Single-residue changes in a minibinder against a Reelin domain-containing protein

The target was a Reelin domain-containing protein from Meganyctiphanes norvegica.

Target sequence: MEDITMKRCLLVLVVFYQLSTGSSLPMGSSFPTGSSFPTGFPIESCQMSPAQSSNFIKPAQENPSPFSLQAPAAVNPGQEIKLRLSGGIFREFLVRAYDSKGNSAGTFTRAPNYLSCDNKKDSATNATPLKKYDVEMLWRAPNYITSVTFRSVVIVDYNTAYMNNPFTIKIKKQ

Starting minibinder sequence: DIEEKIKLAAENFNSLYKAFLAELKSGKVSEKEITKDFQRMSIEFVKMNKDLFEKYLKYIEKEENQ

Structure prediction before any mutation:
Amino acid sequence: MEDITMKRCLLVLVVFYQLSTGSSLPMGSSFPTGSSFPTGFPIESCQMSPAQSSNFIKPAQENPSPFSLQAPAAVNPGQEIKLRLSGGIFREFLVRAYDSKGNSAGTFTRAPNYLSCDNKKDSATNATPLKKYDVEMLWRAPNYITSVTFRSVVIVDYNTAYMNNPFTIKIKKQ
Amino acid sequence: DIEEKIKLAAENFNSLYKAFLAELKSGKVSEKEITKDFQRMSIEFVKMNKDLFEKYLKYIEKEENQ
């Protein structure tokens, strides 16, 4: 589709702002159904346990996730990198990072919303339950040499969720 | 700060719009249903960001008066 997509986005924002200043439109529309964590995963989700992958979270091993989290394979200590979650349409997500000892590693410096499971802003999550096609985040690697393993959960709707395969990057001087 | 929040909001809306386009291409759901769903979510997006958009408009107006 044309480069007018950004113009349409700006037009939508302007029109909806005009409605908000004196709107007589019925604004009683419901929040999208099928949302488990409309403002983000709760602190209880910090465990990311497969045993808590109940009736609505599909096991990653037998039904591989169509979603992936993209990152550089090797990163300097303390470096800020871009992470991209994509692969289809999703609504909610949680991304966490762990060092080689299993401790929470690094800090999310830009994300829709955050959790502080062990350390301040060590996890990234959604801020809205709206449909998403991709999400970009910034993450700062720990200041020490280690391997970092990312784990992520993606919720498509109330009945469908995926636990992505963990993947590992190396934190080392380049 | 306000410019970064607007950038994030724009990225979130662009992501929603990309999801809409992907559903249209899939052909799994009727175009009417997909369009209605997108309209509903766009309204919710505006509701969630109303205060931010109001602050941003005031921010722009202040800069134009300088």
């Amino acid at each position: 589709m044309e480069d007018i997509t950004m113009k349409r986005c700006l037009l939508v924002l302007v029109v909806f702002y005009q409605l908000s200043t004196g709107s007589s439109l019925p604004m009683g529309s419901s929040f999208p159904t099928g949302s488990s964590f409309p403002t983000g995963f709760p602190i209880e989700s910090c465990q990311m346990s497969p045993a808590q992958s109940s009736n609505f979270i599909k096991p990653a091993q037998e039904n591989p996730s169509p979603f992936s989290l993209q990152a550089p394979a090797a990163v300097n200590p303390g470096q800020e990198i871009k992470l991209r979650l994509s692969g289809g349409i999703f609504r909610e997500f949680l991304v966490r990072a762990y060092d080689s000892k299993g401790n929470s590693a690094g800090t999310f410096t830009r994300a829709p919303n955050y959790l502080s499971c062990d350390n301040k802003k060590d996890s990234a999550t959604n801020a809205t339950p709206l449909k998403k096609y991709d999400v970009e985040m910034l993450w700062r690697a720990p200041n020490y040499i280690t391997s970092v393993t990312f784990r992520s959960v993606v919720i498509v709707d109330y009945n469908t969720a995926y636990m992505n395969n963990p993947f590992t990057i190396k934190i080392k001087k380049q | 700060d306000i410019e970064e929040k607007i950038k994030l909001a724009a990225e979130n809306f662009n992501s929603l719009y990309k999801a809409f386009l992907a559903e249209l291409k899939s052909g799994k759901v009727s175009e009417k249903e997909i369009t209605k769903d997108f309209q509903r979510m766009s309204i919710e997006f505006v509701k969630m960001n109303k205060d931010l958009f109001e602050k941003y408009l005031k921010y722009i107006e202040k800069e134009e008066n300088q």

All structures and binding outcomes below were computational predictions, and none was measured.

The starting design served as the initial reference. The first candidate changed binder Met48 to Gln, in the second helix, where the methionine packed against target Thr128, Pro129 and Leu130. The change was predicted to weaken binding. The candidate could not be placed reliably on the target. Glutamine is similar to methionine in length, so its polar amide was the likely mismatch with this largely nonpolar patch.

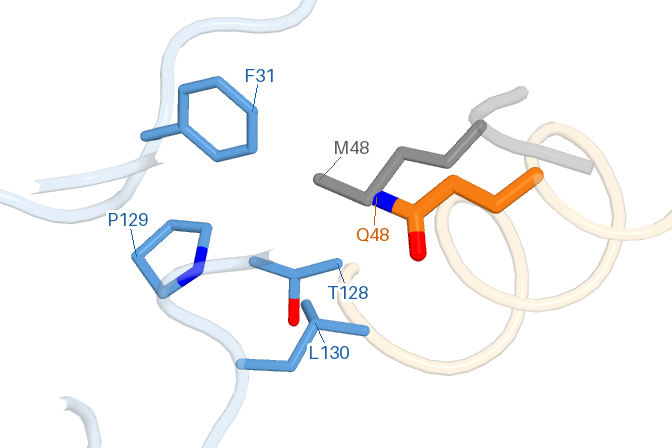
Binder Met48 to Gln beside target Phe31, Thr128, Pro129 and Leu130, with the old side chain in gray, the new one in orange and target residues in blue. Dashes in these pictures mark polar contacts in a single prediction; some don't hold up in repeat predictions, and the text doesn't count them.

Binder Phe53, further along the second helix and without a consistent target contact, was changed to Thr. This was expected to leave the complex about as stable as before. The threonine made no lasting contact either, although the pose shifted and binder Ala19 gained packing against target Lys132. The ring apparently contributed little to this interface.

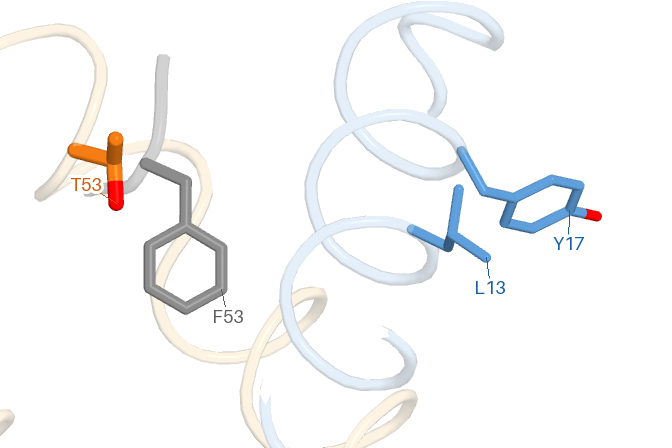
Binder Phe53 to Thr, shown with target Leu13 and Tyr17.

In the binder's first helix, Glu23 packed against target Ile89 and formed a salt bridge with target Lys131. Changing Glu23 to Ile yielded a binder predicted to grip the target far less firmly than the reference. No dependable pose emerged. Isoleucine offers a nonpolar surface but cannot pair with a lysine's charge, so loss of the salt bridge was the probable cause.

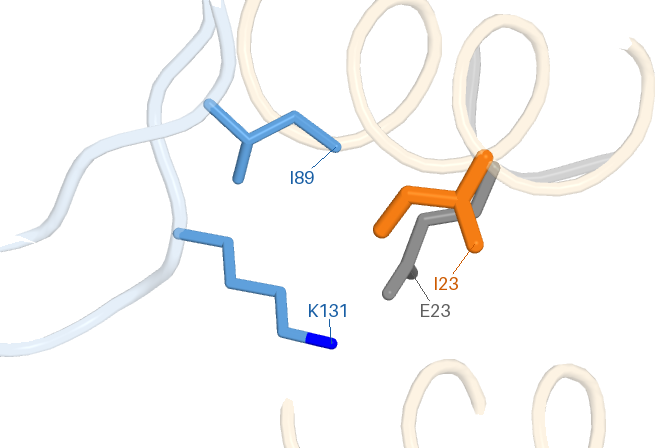
Binder Glu23 to Ile, overlaid on the reference pose near target Ile89 and Lys131.

The next candidate changed the same binder residue, Glu23, to Phe, placing a ring where the glutamate met target Ile89 and Lys131. Predicted binding deteriorated sharply versus the reference, and the binder's position was again uncertain. That two differently shaped hydrophobic residues fared alike suggested that the negative charge mattered more here than added packing surface.

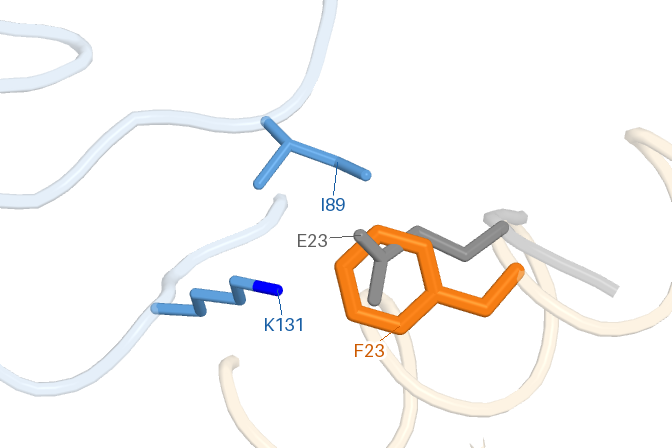
Binder Glu23 to Phe, overlaid on the reference pose near target Ile89 and Lys131.

Binder Val46, in the second helix, rested against target Phe16. When Val46 to Ala was modeled, the stability of the complex was essentially unaffected. The alanine had no regular partner on the target. In a shifted pose, binder Glu44 gained packing against target Phe31, while binder Met48 lost its contact with target Leu130. The valine's contact was probably dispensable, or its loss was offset by the rearrangement.

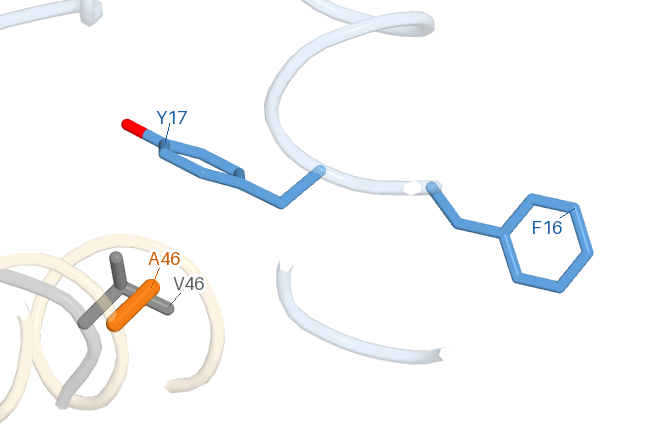
Binder Val46 to Ala, shown with target Phe16 and Tyr17.

Binder Glu4, near the start of the first helix, formed a salt bridge with target Arg110. For Glu4 to Lys, the prediction was that binding deteriorated. The model gave no trustworthy arrangement of the two chains. The charge reversal likely replaced attraction with repulsion, at a site where binder Lys7 already put a positive charge near the arginine.

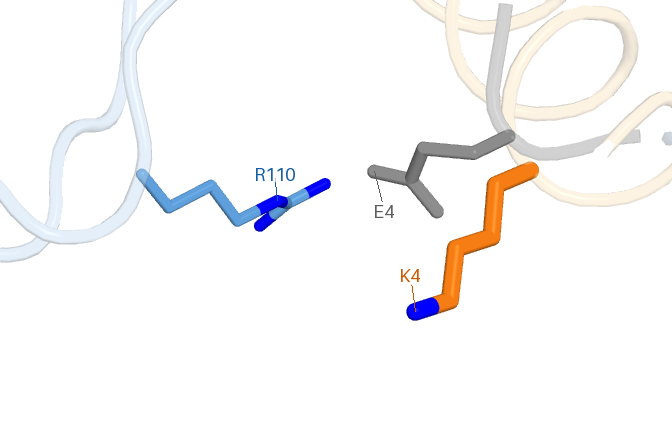
Binder Glu4 to Lys, shown with target Arg110.

Another candidate changed binder Met48 to Lys, at the contact with target Thr128, Pro129 and Leu130. This was predicted to weaken binding greatly, and the docking geometry was unresolved. Burying a charge generally costs more than burying a neutral amide, so the larger penalty than with glutamine was consistent with a site that preferred a nonpolar side chain.

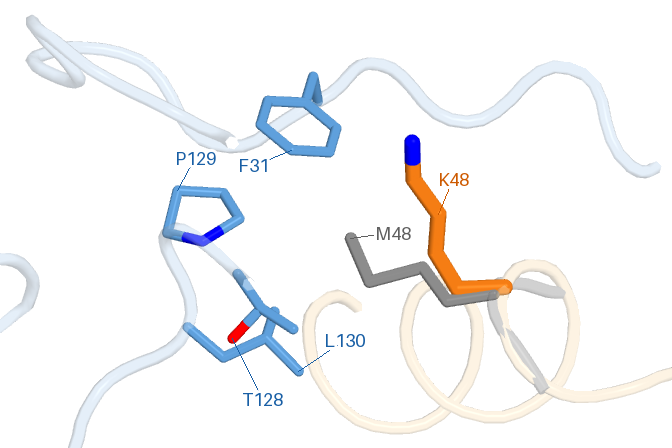
Binder Met48 to Lys, overlaid on the reference pose near target Phe31, Thr128, Pro129 and Leu130.

Binder Met41, in the second helix, lay against target Pro32, Leu130 and Lys131. Met41 to Phe was expected to weaken the complex. No reliable pose was obtained. A broad, rigid ring may have been unable to fit a space occupied by a slender, flexible chain.

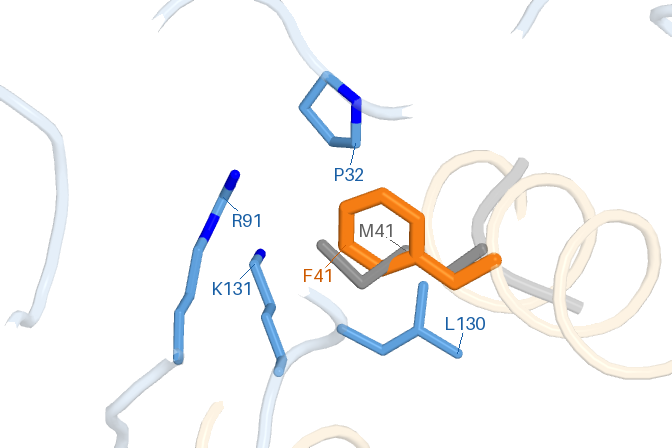
Binder Met41 to Phe, shown with target Pro32, Arg91, Leu130 and Lys131.

The neighboring binder residue, Arg40, packed against target Pro32. Arg40 to Lys yielded a binder predicted to grip the target about as firmly as the reference. The lysine kept the positive charge but made no persistent target contact, suggesting that the packing against the proline was of little value.

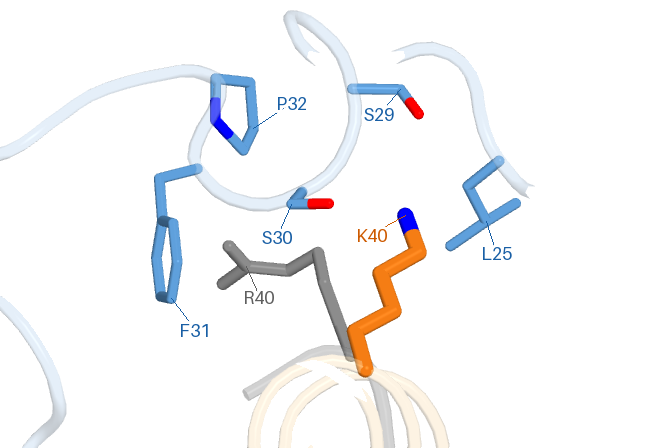
Binder Arg40 to Lys, shown with target Leu25 and Ser29 through Pro32.

Binder Met41 was then changed to Ile, again altering the side chain that touched target Pro32, Leu130 and Lys131. Computed binding deteriorated greatly versus the reference, and the candidate had no well-defined position on the target. Isoleucine is hydrophobic like methionine, but it is shorter and branches next to the backbone. Together with the phenylalanine result, this suggested that reach and flexibility counted for more than hydrophobicity.

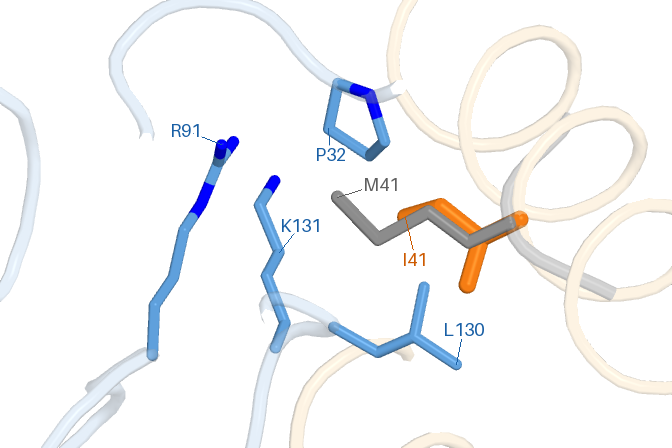
Binder Met41 to Ile, overlaid on the reference pose near target Pro32, Arg91, Leu130 and Lys131.

Binder Glu11, in the first helix, also formed a salt bridge with target Arg110. When Glu11 to Leu was modeled, the complex remained about as stable. The leucine only grazed the arginine, but binder Leu8 gained packing against target Ala111 and Pro112, and binder Ala19 against target Lys132. These contacts may have compensated for the lost bridge, or binder Glu4 may have sufficed as the arginine's charged partner.

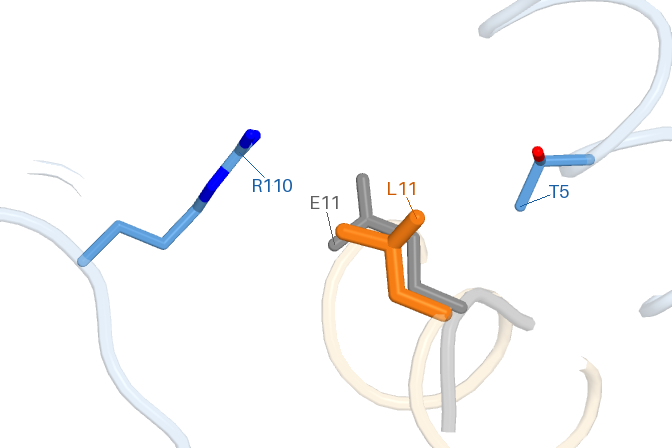
Binder Glu11 to Leu, shown with target Thr5 and Arg110.

A further candidate changed binder Met41 to Gln, at the site bordered by target Pro32, Leu130 and Lys131. Here the predicted result was that binding improved. The glutamine no longer packed against the proline, but it kept the other contacts and added a hydrogen bond to the backbone of target Lys131. It probably suited the site because it combined a methionine-like shape with a polar tip, features that phenylalanine and isoleucine both lacked. The change was carried forward, and this candidate became the reference.

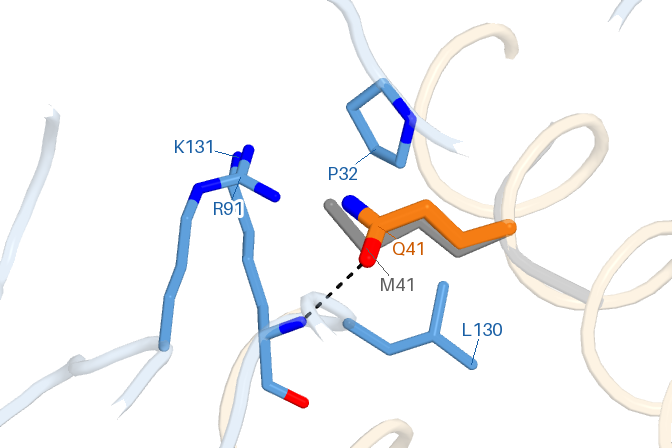
Binder Met41 to Gln, shown with target Pro32, Arg91, Leu130 and Lys131.

Binder Asn12, in the first helix, had no stable contact with the target. Asn12 to Glu was predicted to strengthen binding greatly. The glutamate formed a hydrogen bond with target Thr128, the pose shifted, and binder Tyr56 gained a hydrogen bond to target Arg8. The longer side chain plausibly reached a partner that asparagine could not, and its negative charge may have suited a target loop bearing Lys131 and Lys132. The contribution of the new bond could not be separated from that of the shift. This candidate, carrying both Gln41 and Glu12, became the reference.

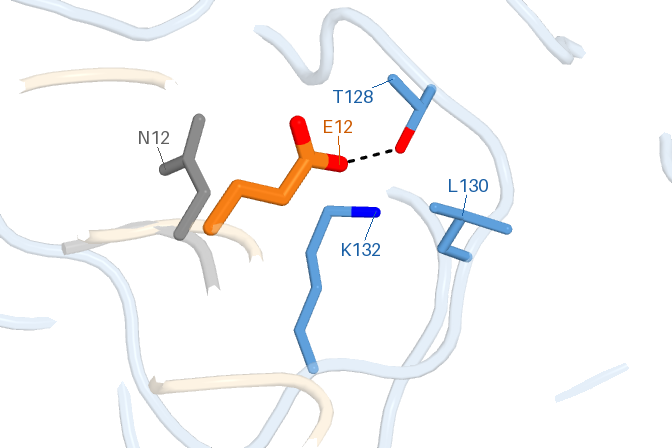
Binder Asn12 to Glu, shown with target Thr128, Leu130 and Lys132.

Two positions along the same helix, binder Asn14 likewise lacked a regular target contact. Asn14 to Glu was expected to leave the strength of the complex roughly unchanged. This glutamate found no partner, and binder Val46 lost the packing it made against target Val15 in the reference. Added negative charge therefore seemed to help only where it could engage the target.

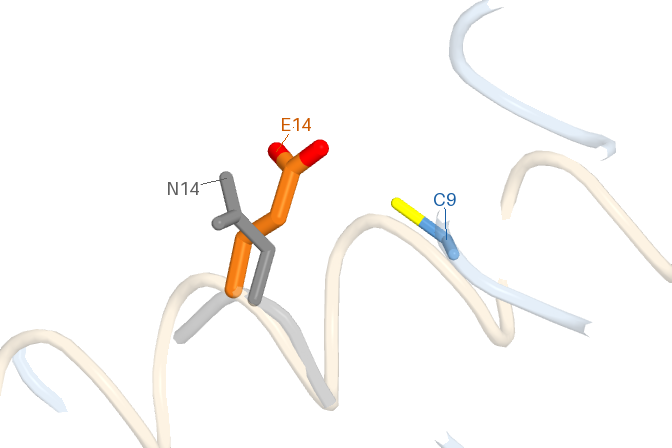
Binder Asn14 to Glu, shown with target Cys9.

Binder Leu8, in the first helix between Glu4 and Glu11, packed against target Arg110. Leu8 to Ala yielded a binder predicted to grip the target less firmly than the reference. The alanine made no sustained contact, the pose moved, and both of those binder glutamates lost their salt bridges to the arginine, with Glu4 also losing its packing. The leucine likely supported the arginine's long side chain and helped keep the charged groups aligned.

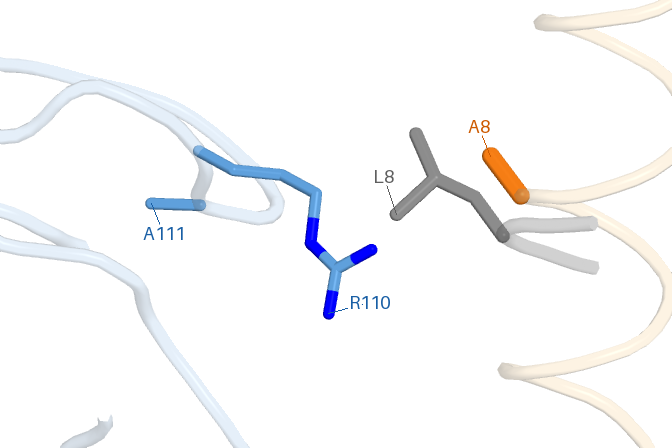
Binder Leu8 to Ala, shown with target Arg110 and Ala111.

Binder Arg40 to Lys was tested again on the updated reference, in which the arginine only brushed target Ser29. Predicted binding held roughly steady. The lysine had no consistent contact, and in a shifted pose binder Tyr56 lost its hydrogen bond to target Arg8. Neither that bond nor the binder's arginine appeared to be essential.

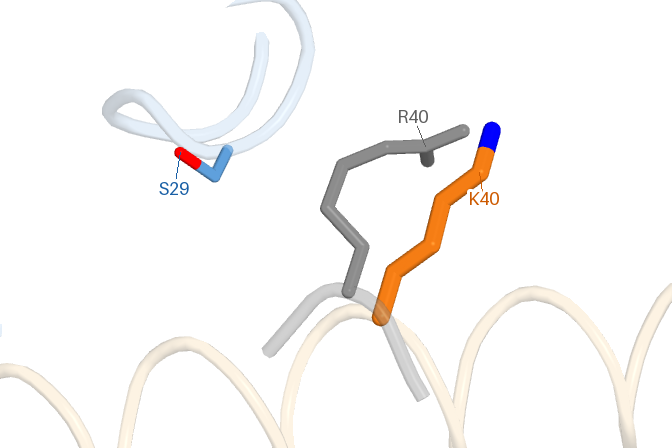
Binder Arg40 to Lys, shown with target Ser29.

Binder Gln39, in the second helix, made only marginal contact with target Gln18 and Ser23. When Gln39 to Arg was modeled, the stability of the complex was largely unaffected. The arginine did not engage the target, but the pose shifted. Binder Glu3 gained a salt bridge with target Lys7, and binder Ala10 and Phe45 packed against target Met6 and Leu10, respectively. Meanwhile, binder Val46 and Tyr56 lost their contacts with target Val15 and Arg8. Contacts with the target's N-terminal segment thus seemed interchangeable.

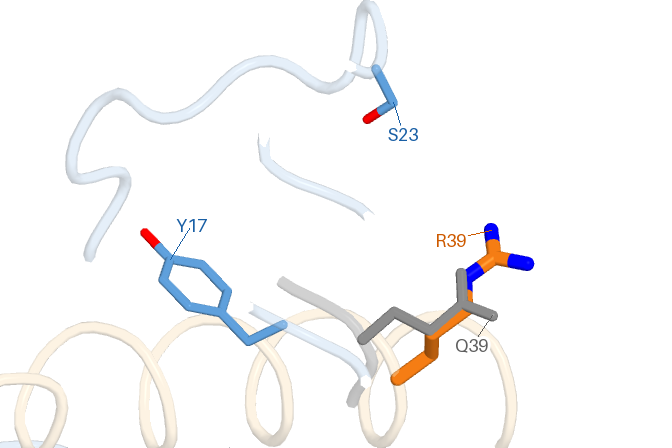
Binder Gln39 to Arg, shown with target Tyr17 and Ser23.

Binder Ile60, late in the second helix and without a lasting target contact, was changed to Trp. The computed outcome was that binding held about steady. The tryptophan gained no regular contact, and binder Val46 lost its packing against target Val15. Extra bulk apparently offered nothing at this peripheral position.

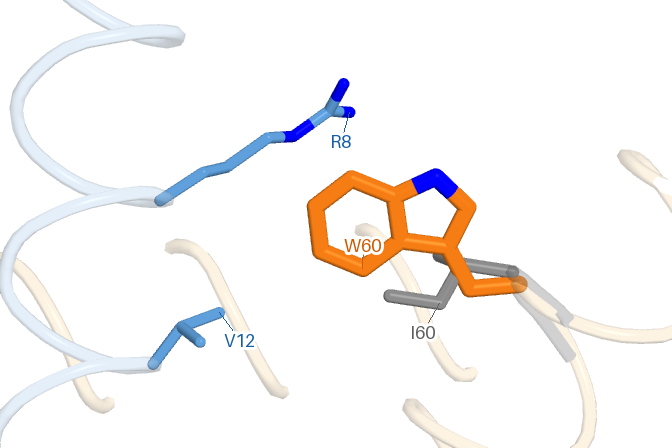
Binder Ile60 to Trp, shown with target Arg8 and Val12.

The best design overall carried Met41 to Gln and Asn12 to Glu. It was predicted to bind far better than the starting design, with a confidently modeled interface.

Final minibinder sequence: DIEEKIKLAAEEFNSLYKAFLAELKSGKVSEKEITKDFQRQSIEFVKMNKDLFEKYLKYIEKEENQ

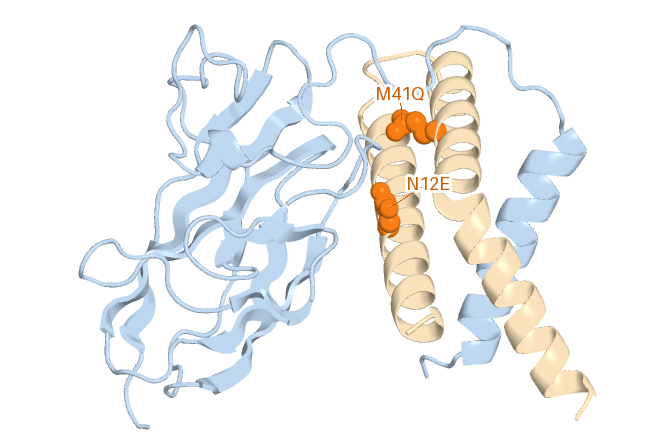
The whole final complex, with the target in pale blue, the binder in pale orange and the changed side chains, Glu12 and Gln41, as orange spheres.

The predictions favored a binder that matched the target loop from Thr128 to Asp134 closely in both shape and chemistry. This meant an acidic residue at binder position 23 for target Lys131, a glutamate at binder position 12 to reach target Thr128, and a slender, polar-tipped glutamine at binder position 41 for the target's Lys131 backbone. Binder position 48 favored nonpolar methionine against target Thr128 through Leu130. Binder Ser15, Lys18 and Asp37 also made polar contacts with this loop, but their importance was not tested. At target Arg110, the predictions favored an acidic residue at binder position 4 and a sizable hydrophobic side chain such as leucine at binder position 8.

The changes to avoid, according to the predictions, were hydrophobic replacements at binder position 23, a ring or a branched side chain at 41, polar or positive residues at 48, a positive charge at 4, and truncation at 8. Binder positions 11, 14, 39, 40, 46, 53 and 60 tolerated the changes tried but offered no clear predicted gain, and contacts with the target's N-terminal helix varied too readily between models to be relied on.